# Mutations in a minibinder against an Entomomonas TNase-like protein

The target was a TNase-like domain-containing protein from Entomomonas.

Target sequence: MLNIFFCMILSVNNGGSLVANCRPENKYIKQEFNNITLMVADIDAPFNNQLYAEESKQNLTKLCLNKEAEVEVHLYNNQFIFGAVSCENKDVAKFQVASGMAKVSENSKFNDNIDSLLEYEQKAQNQKVGIWKNITPK

Starting binder sequence: MSKEERLYYEKQAVKYAVNEAKSLVEKNKETLSKEELLEILRKKYDELMEIFKDNPEIQKLIEKLVKKAMKEVKNS

Predicted structure:
């Protein structure tokens, strides 16, 4: 059975990481999480002073901030929740990759939708959007 | 979830967690000493090693990633 959490998004750290208050859908899981780091599986977003880090962060902020997200949890502990995140019924990994705001993680192979994510990444590369913009002097 | 699948996700989560510590280092690199910056990374190392105390393969990845990050601080 899939492990689903509902998370109210409090802030966005970067284009793949958020802060949230989360509760399990399964009422037999008694633990709730406050101000927990929520990490989006299968993508690598630019962060820190990397090029497009702020644009990637703002793209995720517009989608998720102050919204309730649905999370298919892969891992959790007292420090973080890691899984597939949806905001506004949109898959966050797909949203960030399709807009060129994140890359598909290396060695992603256990996501049932990995072929779709790779297709969206290729389209973003071909359209030269986000991190794929080529503004290199000749 | 298979053992292989869980390990795969654990590796991604460790990378995220180390990147969070690197972000904190970068944010503070103009205001903290090198020793203080290295302490941020050491605290993250200790935190992750406790979380993954029963997983030697993940412990090796934590060590590799944190050691690399520390070397970058020392060389900056």

All structures and outcomes described here were computed predictions, with no experiment behind them.

1. K22R, in helix 1 of the binder, was predicted to be helpful. The lysine had hydrogen-bonded through its backbone to target N48, whereas the arginine only grazed target F47 and N48, and binder E26 no longer rested against target N49. A guanidinium group can pair well with an aromatic ring, but such faint contacts did not explain the gain. This variant became the parent.

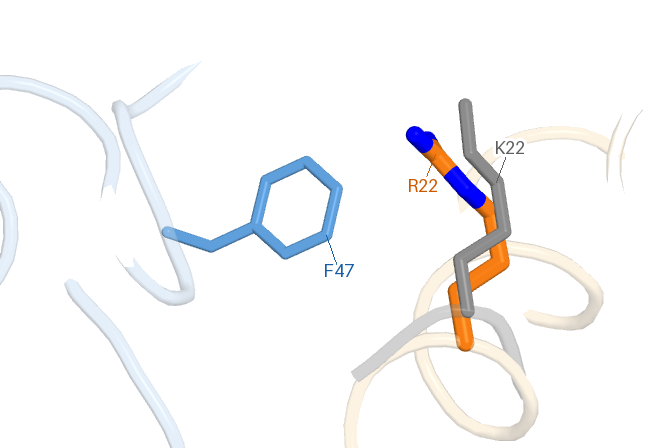
K22R beside target F47, with the old side chain in gray, the new one in orange and the target in blue. Dashes in these pictures mark polar contacts in a single prediction; the text follows the consensus of the predictions, so the two can differ.

2. With E20L, also in helix 1, the design was far less likely to bind, by the model. The glutamate had only brushed target T37 in the parent, yet the leucine variant could not be placed reliably on the target. The site may have needed a polar or charged group, although the old contact gave little evidence of why. The parent was kept.

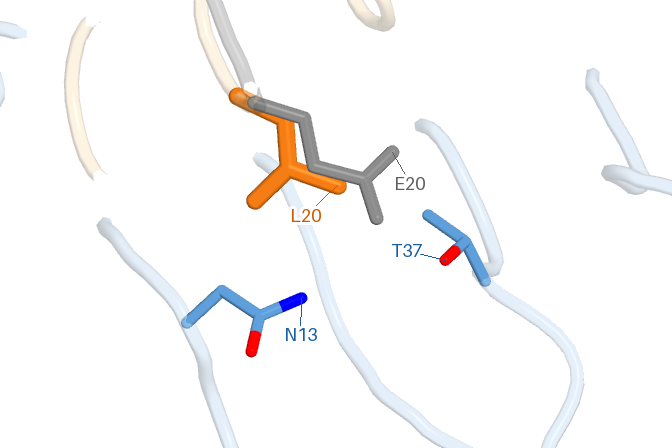
E20L laid onto the parent's pose, with target N13 and T37.

3. Y8S, near the start of helix 1, was expected to enhance affinity greatly. The tyrosine had hydrogen-bonded to target D42 and S108 and lain against target N107, S108 and F110. Serine kept the F110 contact and bonded to the backbone of N107, while binder Q12 also came to rest against N107 and bond to its backbone. The smaller side chain probably let this target loop settle more closely against the helix. The variant, carrying K22R and Y8S, became the parent.

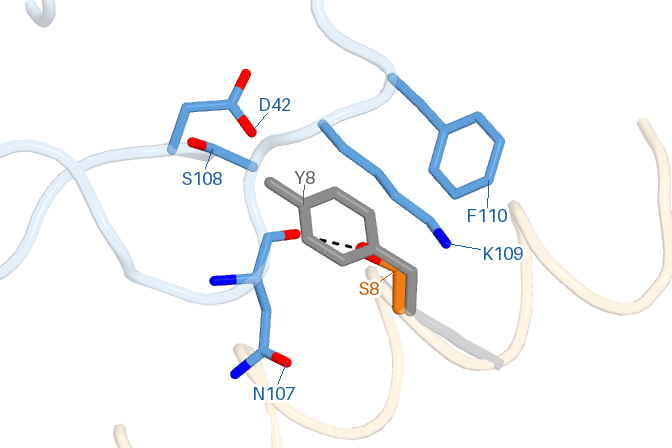
Y8S with target D42, N107, S108, K109 and F110.

4. E20L, made this time in the new parent, was again predicted to be very harmful. As before, a glutamate at the edge of contact with target T37 gave way to a leucine, and no dependable binding mode emerged. The improvement at binder position 8 had evidently not made up for the loss of E20, and the mutation was dropped.

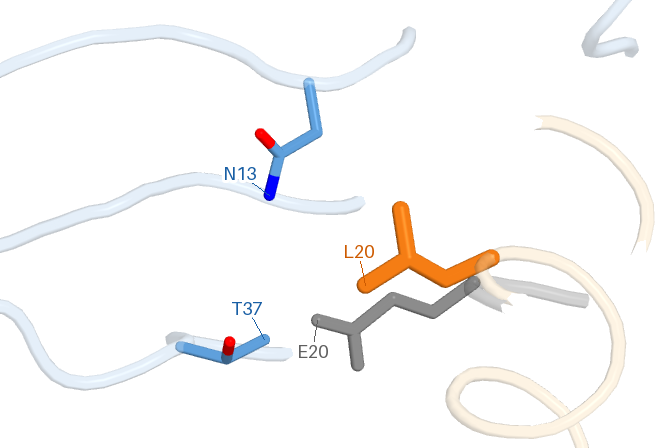
E20L superimposed on the pose of the Y8S-bearing parent, near target N13 and T37.

5. T31K, in a binder loop, was predicted to be harmless. Neither threonine nor lysine made lasting contact with the target, which probably explained why the added charge mattered so little. Elsewhere, binder E4 gained a contact with target F110 to no evident benefit, and the parent stayed unchanged.

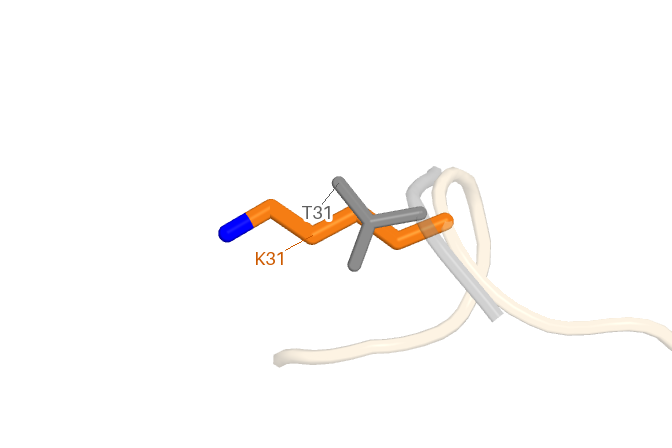
T31K, with no target residue near enough to be drawn.

6. The model judged the helix 1 variant Y9H far less likely to bind. The tyrosine had nestled against H74, L75 and F82 on the target's strands. Histidine held no steady contact, and the binder adopted a different pose. Its smaller, more polar ring apparently could not cover this largely hydrophobic patch, suggesting that Y9 helped to anchor the helix. Tyrosine was retained.

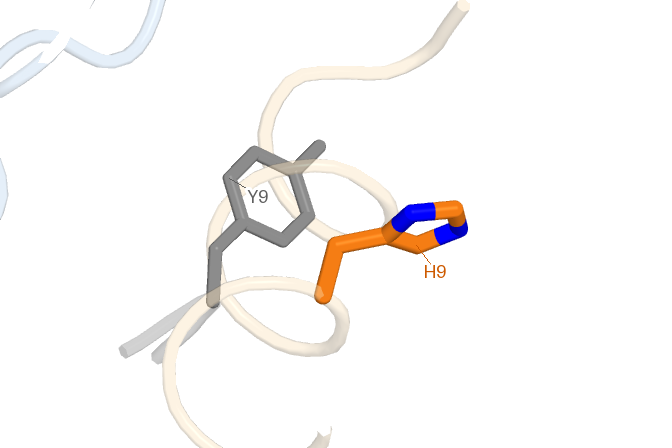
Y9H with the parent laid onto the variant's pose and no target residue close enough to be drawn.

7. L61Y, in helix 3, left the expected affinity about the same. The leucine had made no persistent contact, while the tyrosine reached target N107 with a hydrogen bond. Binder Q12 exchanged its bond to the N107 backbone for one to target S108 and met target S105, but binder E5 and S8 both left target F110. These gains and losses may have offset each other, and the mutation was not carried forward.

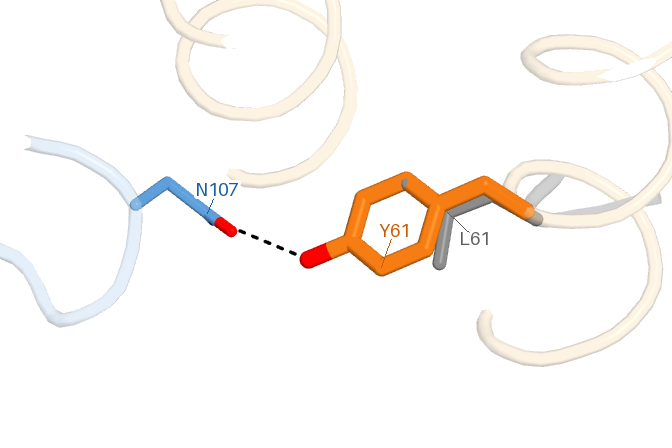
L61Y beside target N107.

8. A13N, in the middle of helix 1, was expected to reduce affinity sharply. The alanine methyl had sat against target F80 and F82, and with asparagine there the model found no convincing complex. A larger, polar amide was probably a poor match for aromatic rings that offered little room and no good hydrogen-bonding partner. The parent was kept.

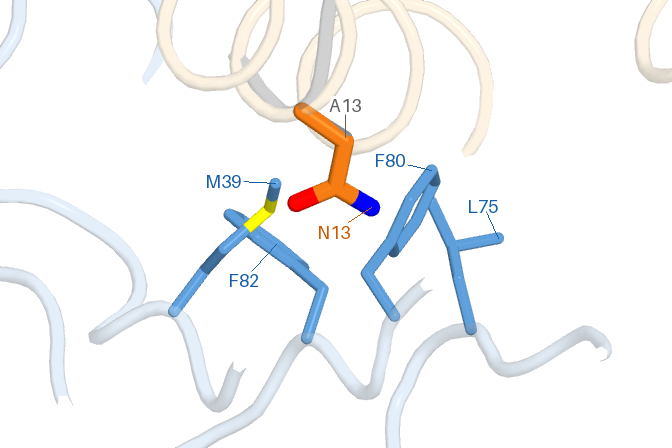
A13N laid onto the parent's pose among target M39, L75, F80 and F82.

9. E26V, toward the end of helix 1, was predicted to be very harmful. The glutamate had leaned on target N48, whereas the variant had no well-defined position on the target. Valine is short, nonpolar and less comfortable in a helix, so it may have suited neither this polar target loop nor the binder's fold. The lost contact alone hardly accounted for so large an effect. E26 was retained.

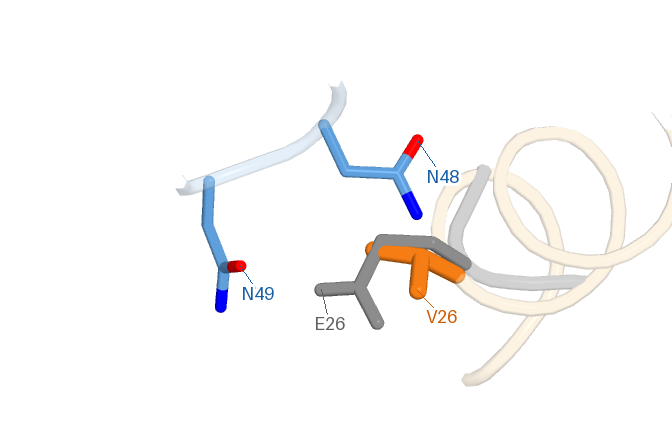
E26V superimposed on the parent's pose, with target N48 and N49.

10. A13L made the design less likely to bind, by the model, though the penalty was milder than for asparagine. Leucine kept the alanine's contact with target F80 but touched target L75 in place of F82. Binder E10 lost its contact with L75, binder Y16 its bond to the backbone of target I43, and binder E47 its contact with target Q79. The hydrophobic character probably suited the site while the extra bulk disturbed its neighbors. The mutation was discarded.

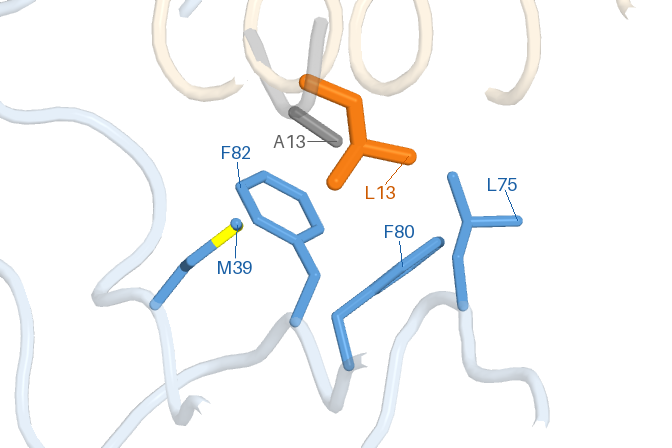
A13L among target M39, L75, F80 and F82.

11. E4D, at the beginning of helix 1, was predicted to be harmless. Glutamate had only skimmed target F110, and the shorter aspartate held no lasting contact. Binder S8 gained a bond to target N111 and binder Q12 met target S105, while binder E5 and S8 lost F110 and Q12 lost its bond to the target N107 backbone. This reshuffling brought no apparent advantage, so the parent stood.

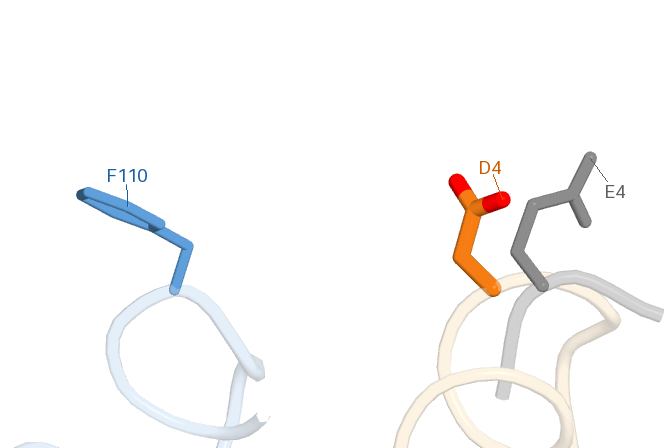
E4D beside target F110.

12. The helix 1 variant S23T was, by the model, about as likely to bind as the parent. Threonine preserved the serine's hydrogen bond to target N48 and added some packing against the same residue. The shared hydroxyl was presumably the useful feature, and the extra methyl was merely tolerated. Serine stayed in place.

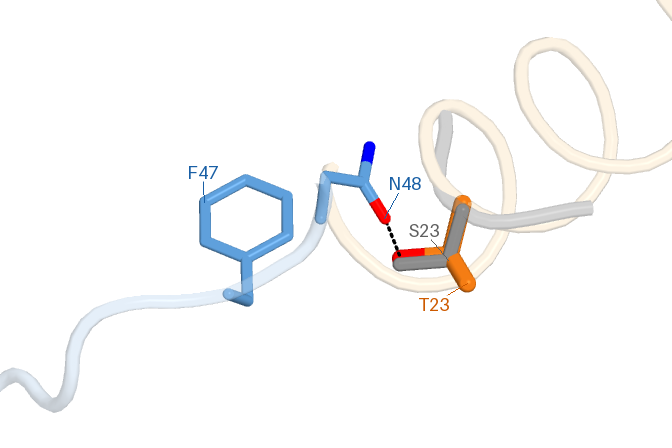
S23T with target F47 and N48.

13. A large reduction in affinity was expected from A13Y. Tyrosine touched target F80 and F82, as alanine had, but the pose shifted. Binder S8 lost its hold on target N107 and F110, and binder E10 left target L75. New contacts from binder E4, Y9 and Q12 to target F110, H74 and the I43 backbone, respectively, did not compensate. Together with A13N and A13L, this suggested that the helix needed a very small residue here to lie close to the target's strands. Alanine was kept.

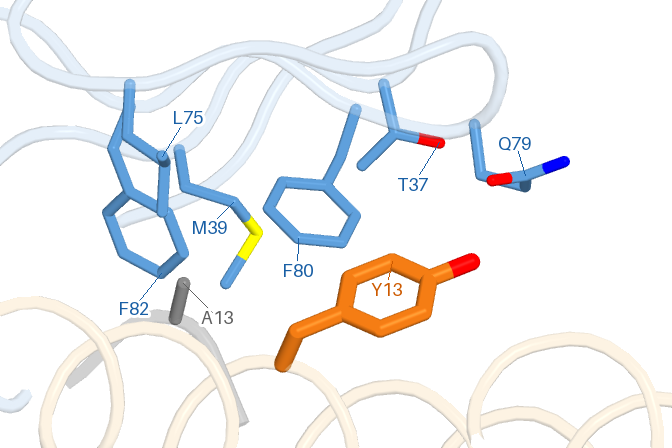
A13Y with target T37, M39, L75, Q79, F80 and F82.

14. E5D, early in helix 1, made no appreciable difference to expected affinity. Glutamate had lain against target F110, whereas aspartate met target N111 and came near the like charge of target D112. Binder S8 traded its F110 contact for a bond to N111. Binder Q12 gained contacts with target S105 and S108 but lost bonds to the target's D42 side chain and N107 backbone. The target loop seemed to accept more than one arrangement, and the parent was unchanged.

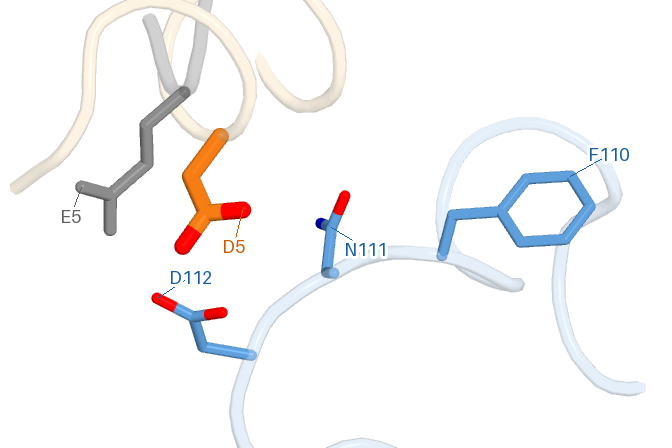
E5D near target F110, N111 and D112.

15. E4K was predicted to be harmless despite reversing a charge. Lysine, like glutamate, only brushed target F110. Binder E5 and S8 lost that ring and binder Q12 lost its bond to the target D42 side chain, while S8 gained target N111 and Q12 gained target S105 and S108. Taken with E4D, the result implied that neither length nor charge mattered much at position 4. The mutation was not adopted.

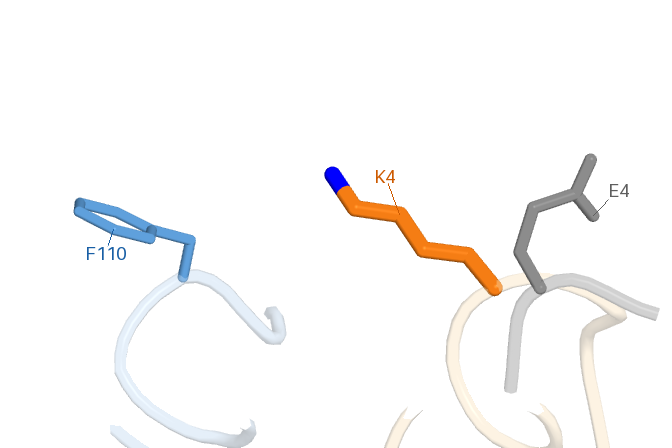
E4K beside target F110.

16. Q12T, in helix 1, left the design far less likely to bind, by the model. Glutamine had bridged target loops, bonding to the side chain and backbone of D42 and to the backbone of N107, while lying against target F82 and N107. Threonine touched F82 and bonded to N107 but was apparently too short to reach D42. Binder Y16 also lost its bond to the target G16 backbone, and binder S23 its bond to target N48. A new bond from binder E47 to target Q79 and a contact from binder F52 to target F80 did not offset these losses. Q12 was retained.

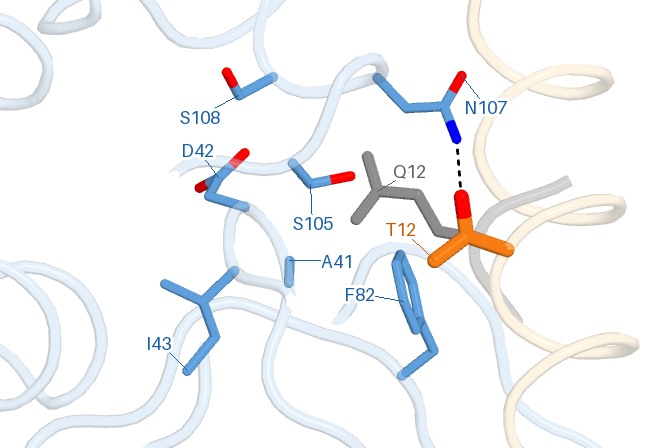
Q12T among target A41, D42, I43, F82, S105, N107 and S108.

17. With R22M, expected affinity was essentially unchanged. In the parent, the arginine had rested on target F47. Methionine only grazed target N48, and binder E4 picked up a contact with target F110. Position 22 therefore seemed not to require a positive charge or the F47 contact, which left the earlier gain from K22R unexplained. Arginine remained.

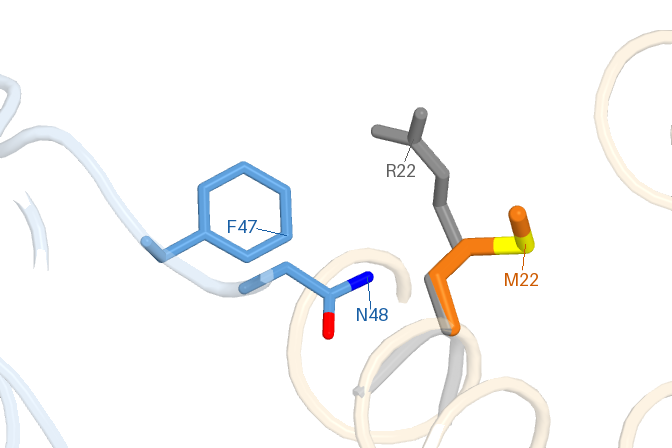
R22M with target F47 and N48.

18. E47K, in helix 2, was predicted to be severely harmful. The glutamate had lain alongside target Q79, and the lysine variant yielded no trustworthy complex. Charge reversal may have upset the local electrostatics or the binder's own helices, but a contact with a neutral glutamine did not by itself explain the result. The parent was kept.

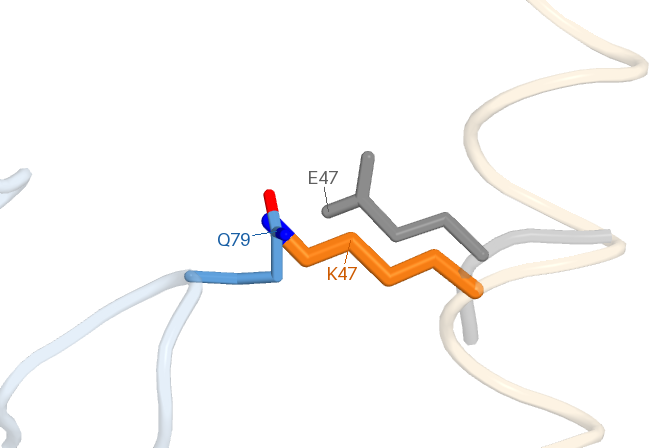
E47K laid onto the parent's pose beside target Q79.

The best design overall was variant 3, which carried Y8S and K22R and was far more likely to bind than the starting design, by the model. Its interface was predicted with confidence.

Final binder sequence: MSKEERLSYEKQAVKYAVNEARSLVEKNKETLSKEELLEILRKKYDELMEIFKDNPEIQKLIEKLVKKAMKEVKNS

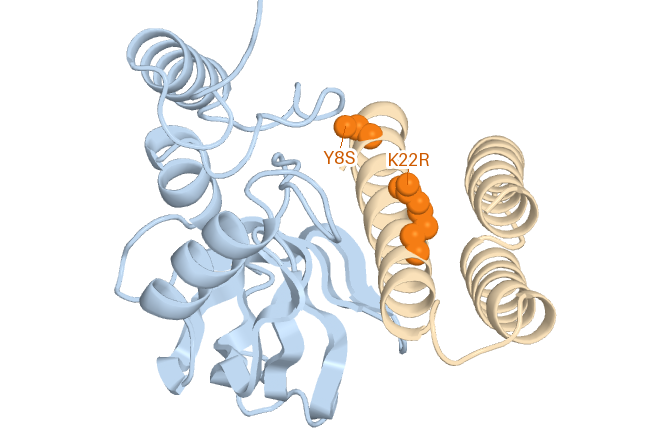
The whole final complex, with the target in pale blue, the binder in pale orange and the side chains changed by Y8S and K22R as orange spheres.

The predictions favored a binder that laid helix 1 closely across the target's strands, with positions 9, 12, 13 and 16 at the center of the interface. They favored a large aromatic residue at 9 against target H74, L75 and F82, a long amide at 12 reaching target D42, and a small nonpolar residue at 13 against target F80 and F82. Binder Y16 was never varied, but its modelled contacts with target M39 and F82 and its bonds to the backbone of target G16, V40 and I43 suggested roles for both ring and hydroxyl.

Around this center, the model preferred serine to tyrosine at binder position 8, facing the target's N107 loop. It preferred arginine to lysine at 22, where methionine served about as well as arginine, and accepted either serine or threonine at 23 for the bond to target N48. Binder positions 4, 5, 31 and 61 tolerated the mutations tried without benefit. The changes to avoid, by these predictions, were added bulk or polarity at 13, a smaller polar ring at 9, a shorter side chain at 12, hydrophobic replacements for the glutamates at 20 and 26, and charge reversal at 47.